The target was a tyrosine-type recombinase/integrase from Gammaproteobacteria, possibly a single domain of the full protein. Its binding site was largely helical, with an adjoining loop, and mixed hydrophobic side chains with charged ones and exposed backbone.

Target sequence: LLGELAVGFDQHPQDCMLALMMLCHGTRAGETRQARWSYLTLGEQGEWFIPAENTKTRCEHRLPLTQQVCVLLERYRAWQSSKGYKGAYMFPARNRG

Starting binder, a 120-residue nanobody: QVQLQESGGGLVQPGGSLRLSCAASGSTDRIFVMGWYRQAPGKQREQVATISRYGFAYYADSVKGRFTISRDNAKNTVYLQMNSLKPEDTAVYYCNAFVQDGRGDFYDSWGQGTQVTVSS

This is the structural model for those sequences.
Amino acid sequence: LLGELAVGFDQHPQDCMLALMMLCHGTRAGETRQARWSYLTLGEQGEWFIPAENTKTRCEHRLPLTQQVCVLLERYRAWQSSKGYKGAYMFPARNRG
Amino acid sequence: QVQLQESGGGLVQPGGSLRLSCAASGSTDRIFVMGWYRQAPGKQREQVATISRYGFAYYADSVKGRFTISRDNAKNTVYLQMNSLKPEDTAVYYCNAFVQDGRGDFYDSWGQGTQVTVSS
């Protein structure tokens, strides 16, 4: 599954990265779509912080990121930058400027 | 804070080549994505190339096949090999890095720019 998402990554990077984050961490679309780059720690001890206000349960989460996910996240950021995006959100709204 | 210093710009004839370098210094912060952007007078700054720590690179359509981005992670240095240069490539070239500080917060760092002029 992870390999299949990586194969489709170059064609649909945002959708593939979103699906990967949800599937690998068991998160809901709403809380995943609200992720900000500032909520992540990348590297060997990667972590994704989800603030309480962004969850349905109103409980914060601190989710480990595997090294493989971190590699894809860094590739994803390189792609975002290549499209001129430098914003704080990992998954900005589609079809908006 | 990470400081970026570009070098390698200059004047070159059409069809010529230049290699830009950008070295990062001044911090223990981790540098993830590096890239090159350019801005010609009166135009918007545009992406030229970006590269992850693992070598995944993306290029603007206007430079594909002519420019190659690479990086040396041990030296925290990114390079842009520019071949088959055209007058349209004339611009100030800026180095950029996506960086994570010691507390885990992300920021972008920018260099001061280096001029590339392609002219007869």
């Amino acid at each position: 599954l992870l390999g299949e998402l990586a194969v489709g990554f170059d064609q649909h990077p945002q959708d593939c990265m979103l699906a990967l984050m949800m599937l690998c961490h068991g998160t809901r679309a709403g809380e995943t779509r609200q992720a900000r780059w500032s909520y992540l720690t990348l590297g060997e001890q990667g972590e994704w912080f989800i603030p309480a206000e962004n969850t349905k349960t109103r409980c914060e989460h601190r989710l480990p990121l595997t090294q493989q996910v971190c590699v894809l996240l860094e590739r994803y950021r390189a792609w975002q930058s290549s499209k001129g995006y430098k914003g704080a959100y990992m998954f900005p709204a589609r079809n908006r400027g | 804070q990470v400081q970026l210093q570009e070098s390698g710009g200059g004047l070159v004839q059409p069809g010529g080549s230049l290699r830009l370098s950008c070295a990062a210094s001044g911090s223990t912060d981790r540098i993830f994505v590096m890239g090159w952007y350019r801005q010609a007078p009166g135009k918007q700054r545009e992406q030229v190339a970006t590269i992850s720590r693992y070598g995944f690179a993306y290029y603007a359509d206007s430079v594909k096949g002519r420019f190659t981005i690479s990086r040396d992670n041990a030296k925290n240095t990114v390079y842009l090999q520019m071949n088959s240069l055209k007058p349209e490539d004339t611009a100030v070239y800026y180095c950029n890095a996506f960086v994570q500080d010691g507390r885990g917060d992300f920021y972008d760092s920018w260099g001061q720019g280096t001029q590339v002029t392609v002219s007869s």

Residues are numbered sequentially along each chain, not by an antibody scheme. At the outset, the binder's CDR1 and CDR2 lay along the target helix spanning V71 to S82, while CDR3 reached target W37, L40, L42, R77 and K86. All structures and outcomes here were computed, and remain plausible but untested predictions. Each design was made from the best so far, the incumbent.

## Design 1: F32V

Given F32V in CDR1, the variant was expected to surpass the starting binder, and it became the incumbent. Valine rested against target L42 and E74, as phenylalanine had. The smaller side chain may have let the interface settle differently: binder Q100 gained a hydrogen bond to the target backbone at W37, while binder Y37 lost one at target S81.

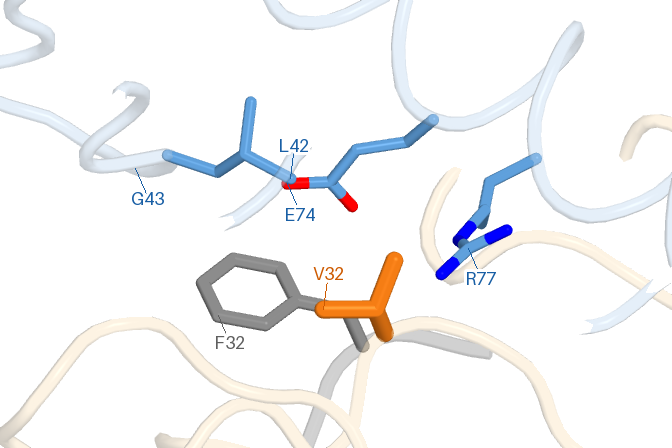
F32V beside target L42, G43, E74 and R77, with the old side chain gray, the new one orange and target residues blue. Here and below, any dashes link polar atoms that lie close in one sampled model; a bond that most other predictions lack is treated as absent in the text.

## Design 2: F56W and D108E

The variant with F56W in CDR2 and D108E in CDR3 was modelled as about as good a binder as the incumbent, which stayed. Tryptophan still lay against target R75, and glutamate kept the salt bridge to target K86, although binder N96 lost its hydrogen bond there. Both mutations apparently preserved the relevant chemistry.

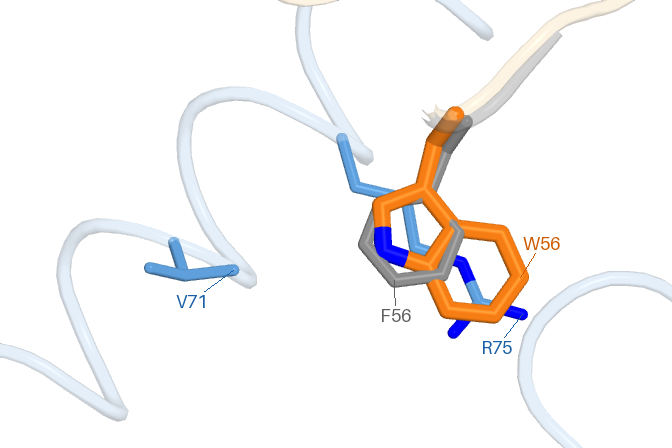
F56W with target V71 and R75.

## Design 3: F98D and G104R

When F98D and G104R were introduced into CDR3, the predicted verdict was improvement, and both were kept. Phenylalanine had leaned on target R77 and K86, whereas aspartate answered the charge of R77 with a salt bridge. Where glycine had only grazed the surface, arginine met target S38, L40 and T41 and hydrogen-bonded to the S38 backbone, despite the like charge of target R62 nearby. Either mutation could have supplied the gain.

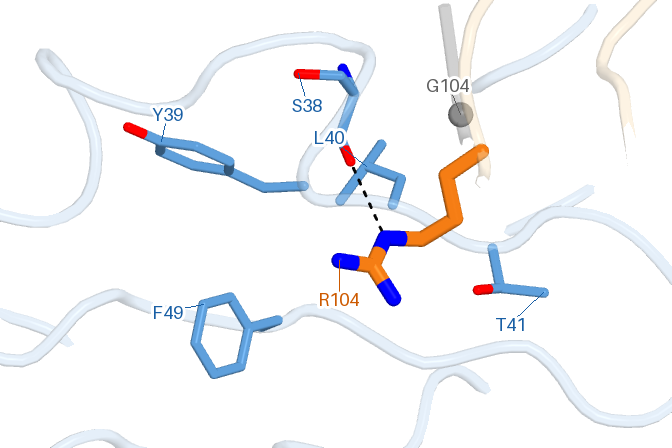
G104R with target S38, Y39, L40, T41 and F49.

## Design 4: G102P and D105N

Bearing G102P and D105N in CDR3, the binder was predicted to bind with much the same strength, and neither was kept. Position 102 had no lasting target contact as glycine or proline, and position 105 merely brushed target S38 with or without its charge.

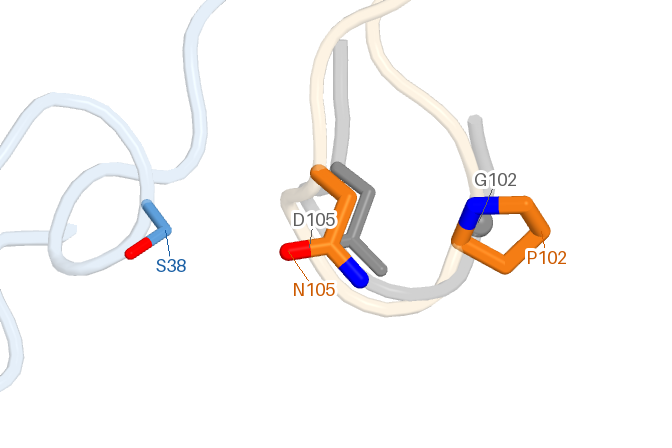
G102P and D105N with target S38.

## Design 5: R103G and D105N

With R103G and D105N, predicted binding held, and the incumbent remained. Neither arginine nor glycine at CDR3 position 103 steadily engaged the target, and position 105 again only skimmed target S38. Both charges seemed peripheral to recognition.

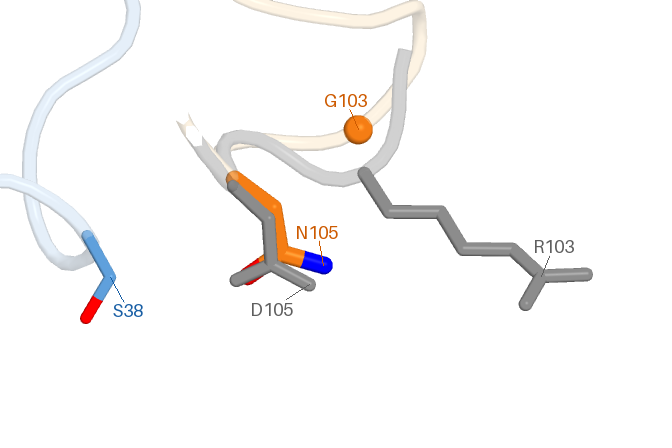
R103G and D105N with target S38.

## Design 6: T50N and Y58W

The T50N and Y58W variant, set against the incumbent, was a roughly equivalent binder in the model and was not adopted. In CDR2, asparagine preserved threonine's hydrogen bond to the backbone of target A78. Tryptophan gave up tyrosine's hydrogen bonds to target D10 and R75 but still covered A78, W79 and S82, which may have sufficed.

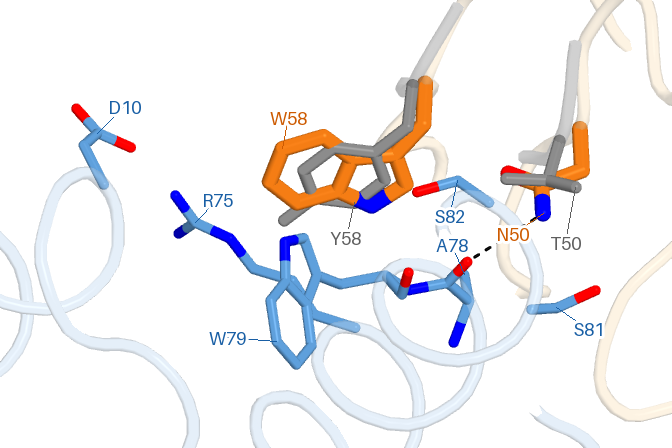
T50N and Y58W with target D10, R75, A78, W79, S81 and S82.

## Design 7: V32K and Y58N

Given V32K and Y58N, the variant was expected to fall short of the incumbent and was discarded. Lysine kept valine's contacts and added a hydrogen bond to the backbone of target L42. Asparagine retained only target S82, leaving D10, R75, A78 and W79. Losing the aromatic ring was the likelier cause, though the lysine could not be excluded.

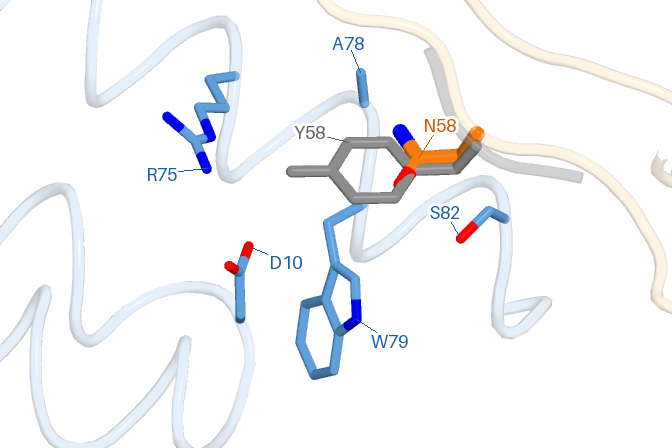
Y58N with target D10, R75, A78, W79 and S82.

## Design 8: S52G and F106L

The variant with S52G in CDR2 and F106L in CDR3 was computed to be a far worse binder and was dropped. Glycine lost serine's contact with target E74. Leucine touched target W37 and R77 but no longer L42, and binder V32, D98 and R104 also shed contacts. The flat phenyl ring may have helped seat CDR3, but the two mutations were not separated.

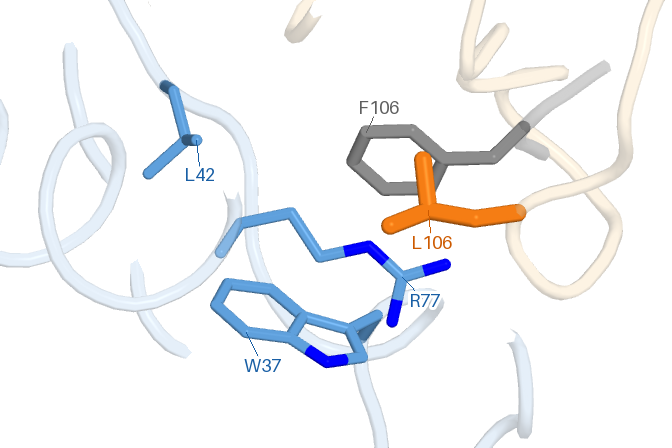
F106L with target W37, L42 and R77.

## Design 9: V32I and R104G

When V32I and R104G were introduced, the predicted verdict was little change, so the incumbent stood. Isoleucine matched valine against target L42 and E74. Glycine surrendered arginine's hydrogen bond and close packing around target S38, and binder F106 left target L42. This suggested that F98D had mattered more in design 3, unless isoleucine was compensating here.

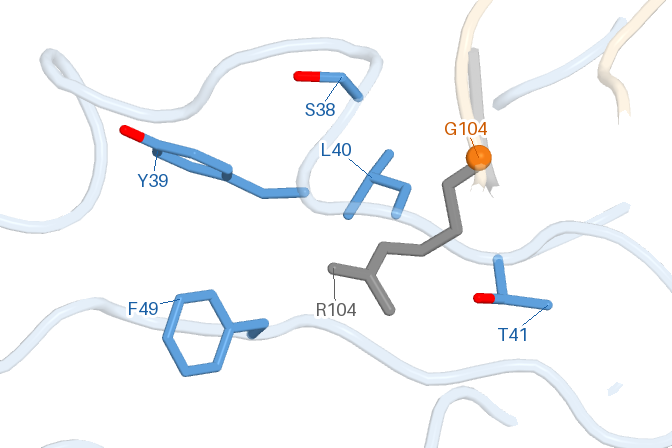
R104G with target S38, Y39, L40, T41 and F49.

## Design 10: Y58F

Bearing Y58F, the binder had essentially unchanged predicted affinity, and tyrosine was retained. Removing the hydroxyl cost the hydrogen bonds to target D10 and R75, while the ring still lay across R75, A78, W79 and S82. Aromatic packing therefore appeared to be this position's main contribution, consistent with the tryptophan and asparagine variants.

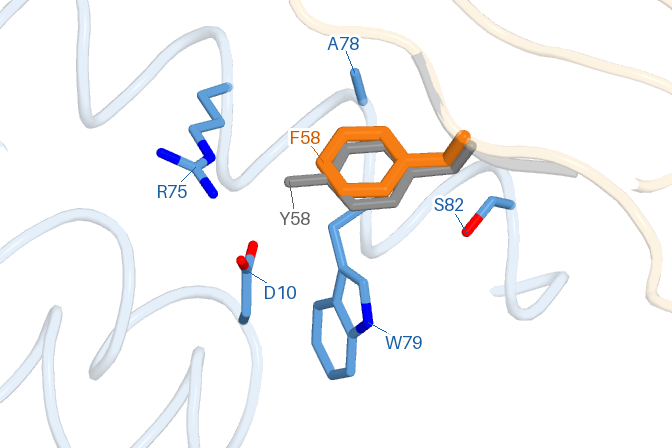
Y58F with target D10, R75, A78, W79 and S82.

## Design 11: R53Y and Y54F

With R53Y and Y54F in CDR2, computed binding held, and neither was carried forward. Position 53 lost its salt bridge to target E74, and position 54 kept target V71 but left E74. Binder R30 took over the salt bridge and also met target L42 and G43, possibly offsetting the losses.

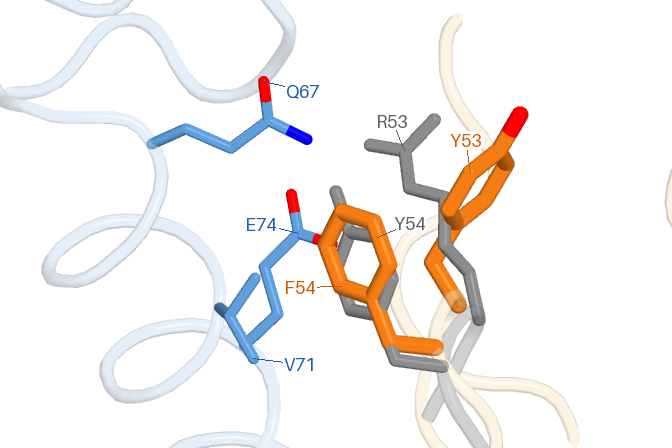
R53Y and Y54F with target Q67, V71 and E74.

## Design 12: R104Y

The R104Y variant, set against the incumbent, was a weaker binder in the model and was rejected. Tyrosine touched target S38 and T41 but lost L40 and the backbone hydrogen bond, while binder F106 left target L42. Similar losses had been tolerated with glycine, so they did not explain the result. A bulky, rigid ring may have been harder to accommodate.

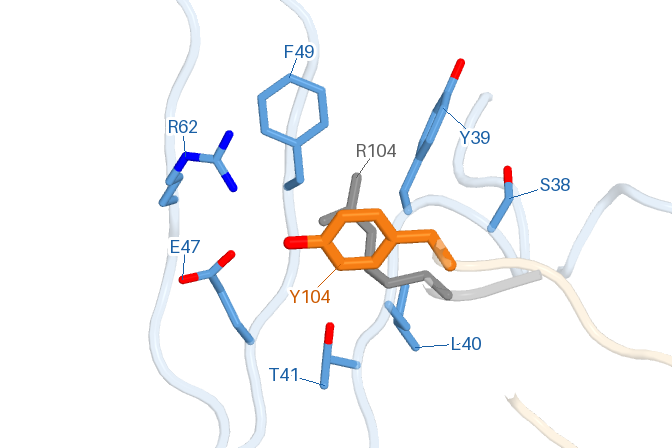
R104Y with target S38, Y39, L40, T41, E47, F49 and R62.

## Design 13: Y54W and F106Y

Given Y54W and F106Y, the variant was expected to fall far short of the incumbent and was set aside. Tryptophan added a hydrogen bond to target E74. Tyrosine added one to the backbone of target W37 and traded L42 for S38. Binder R104 lost much of its hold, while binder R103 reached target E47 and F49. The new hydroxyl may have displaced CDR3, although the tryptophan could also have contributed.

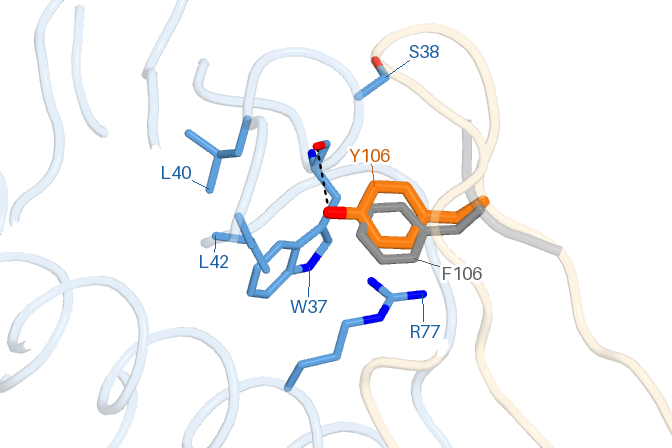
F106Y with target W37, S38, L40, L42 and R77.

## Design 14: R104Y and F106E

The R104Y and F106E variant was predicted to be a far worse binder, and the incumbent stayed. Tyrosine scarcely reached target S38. Glutamate still touched target W37 and formed a salt bridge with R77, but it and binder V32 both lost target L42. The decline exceeded that of R104Y alone, suggesting that a carboxylate was a poor substitute for a nonpolar ring here.

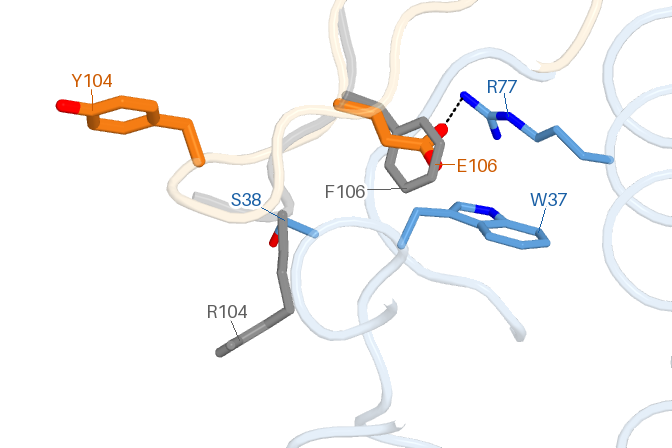
R104Y and F106E with target W37, S38 and R77, the old binder overlaid on the new pose.

## Design 15: Y54G

Bearing Y54G, the binder was modelled to bind about as strongly as before, and the mutation was not kept. Tyrosine had rested on target V71 and E74, whereas glycine made no stable contact. This CDR2 ring apparently contributed little, despite lying at the interface.

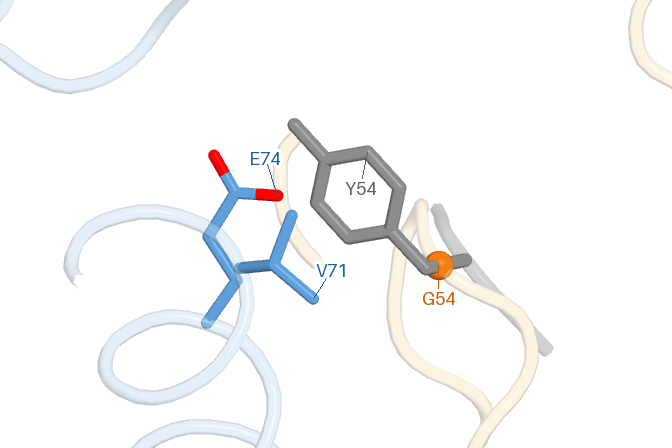
Y54G with target V71 and E74.

## Design 16: T50L and R104E

With T50L and R104E, predicted binding worsened, and both were discarded. Leucine touched target S81 and S82 but lost threonine's hydrogen bond to the A78 backbone, and binder Y58 lost its hydrogen bonds too. Glutamate left target L40 and T41 and only grazed S38. Either the lost polar anchor or the charge reversal could have been responsible.

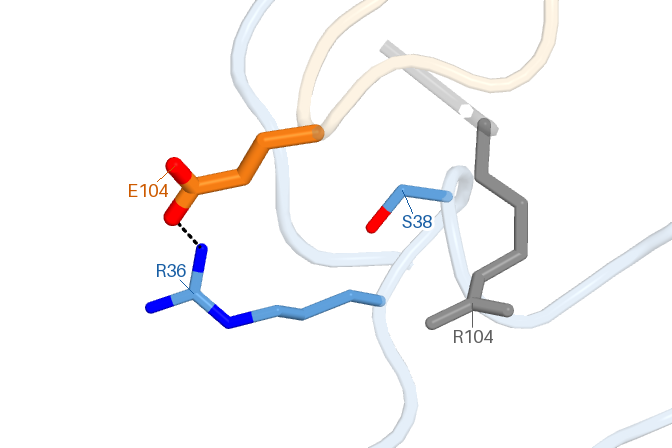
R104E with target R36 and S38, the old binder overlaid on the new pose.

## Design 17: T28D and D105N

When T28D in CDR1 and D105N in CDR3 were introduced, predicted binding improved, and the variant became the incumbent. Direct contacts offered no explanation: position 28 had no steady partner before or after, and position 105 still only brushed target S38. Binder R30, however, replaced binder R53 in the salt bridge to target E74 and settled against target L42 and G43. Earlier neutral pairs containing D105N pointed toward an indirect effect of T28D, but it was never tested alone, and a similar R30 shift had brought no gain in design 11.

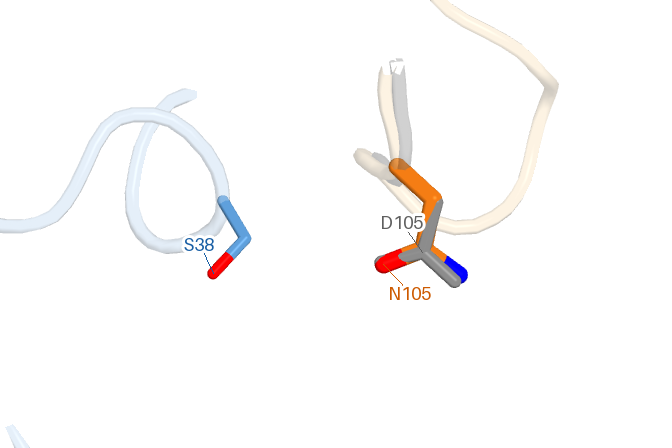
D105N with target S38.

## The final design

Design 17 was the best overall, carrying T28D, F32V, F98D, G104R and D105N. It was predicted to bind far better than the starting nanobody, and its interface was modelled with confidence.

Final sequence: QVQLQESGGGLVQPGGSLRLSCAASGSDDRIVVMGWYRQAPGKQREQVATISRYGFAYYADSVKGRFTISRDNAKNTVYLQMNSLKPEDTAVYYCNADVQDGRRNFYDSWGQGTQVTVSS

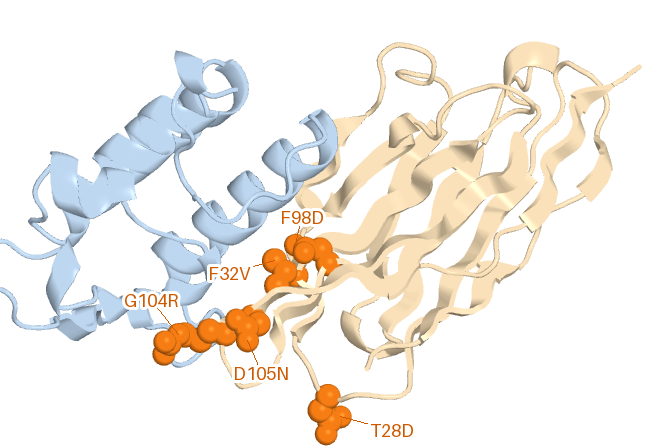
The final complex, with the target pale blue, the binder pale orange and side chains that differ from the start as orange spheres.

The predictions favored two aromatic anchors on the binder: phenylalanine at 106 against target W37, L42 and R77, and a ring at 58 over target A78, W79 and S82. They also favored a compact hydrophobic residue at 32, a hydrogen-bonding residue at 50, acids at 98 and 108 facing target R77 and K86, and an arginine near target E74. Binder positions 54, 102 and 103 appeared permissive, and 104 accepted arginine or glycine.

The predictions disfavored tyrosine at binder position 104. On the less certain evidence of paired mutations, they also argued against leucine, tyrosine or glutamate at 106, asparagine at 58, glycine at 52, leucine at 50 and glutamate at 104. Added hydrogen bonds or salt bridges did not rescue designs that gave up either aromatic anchor.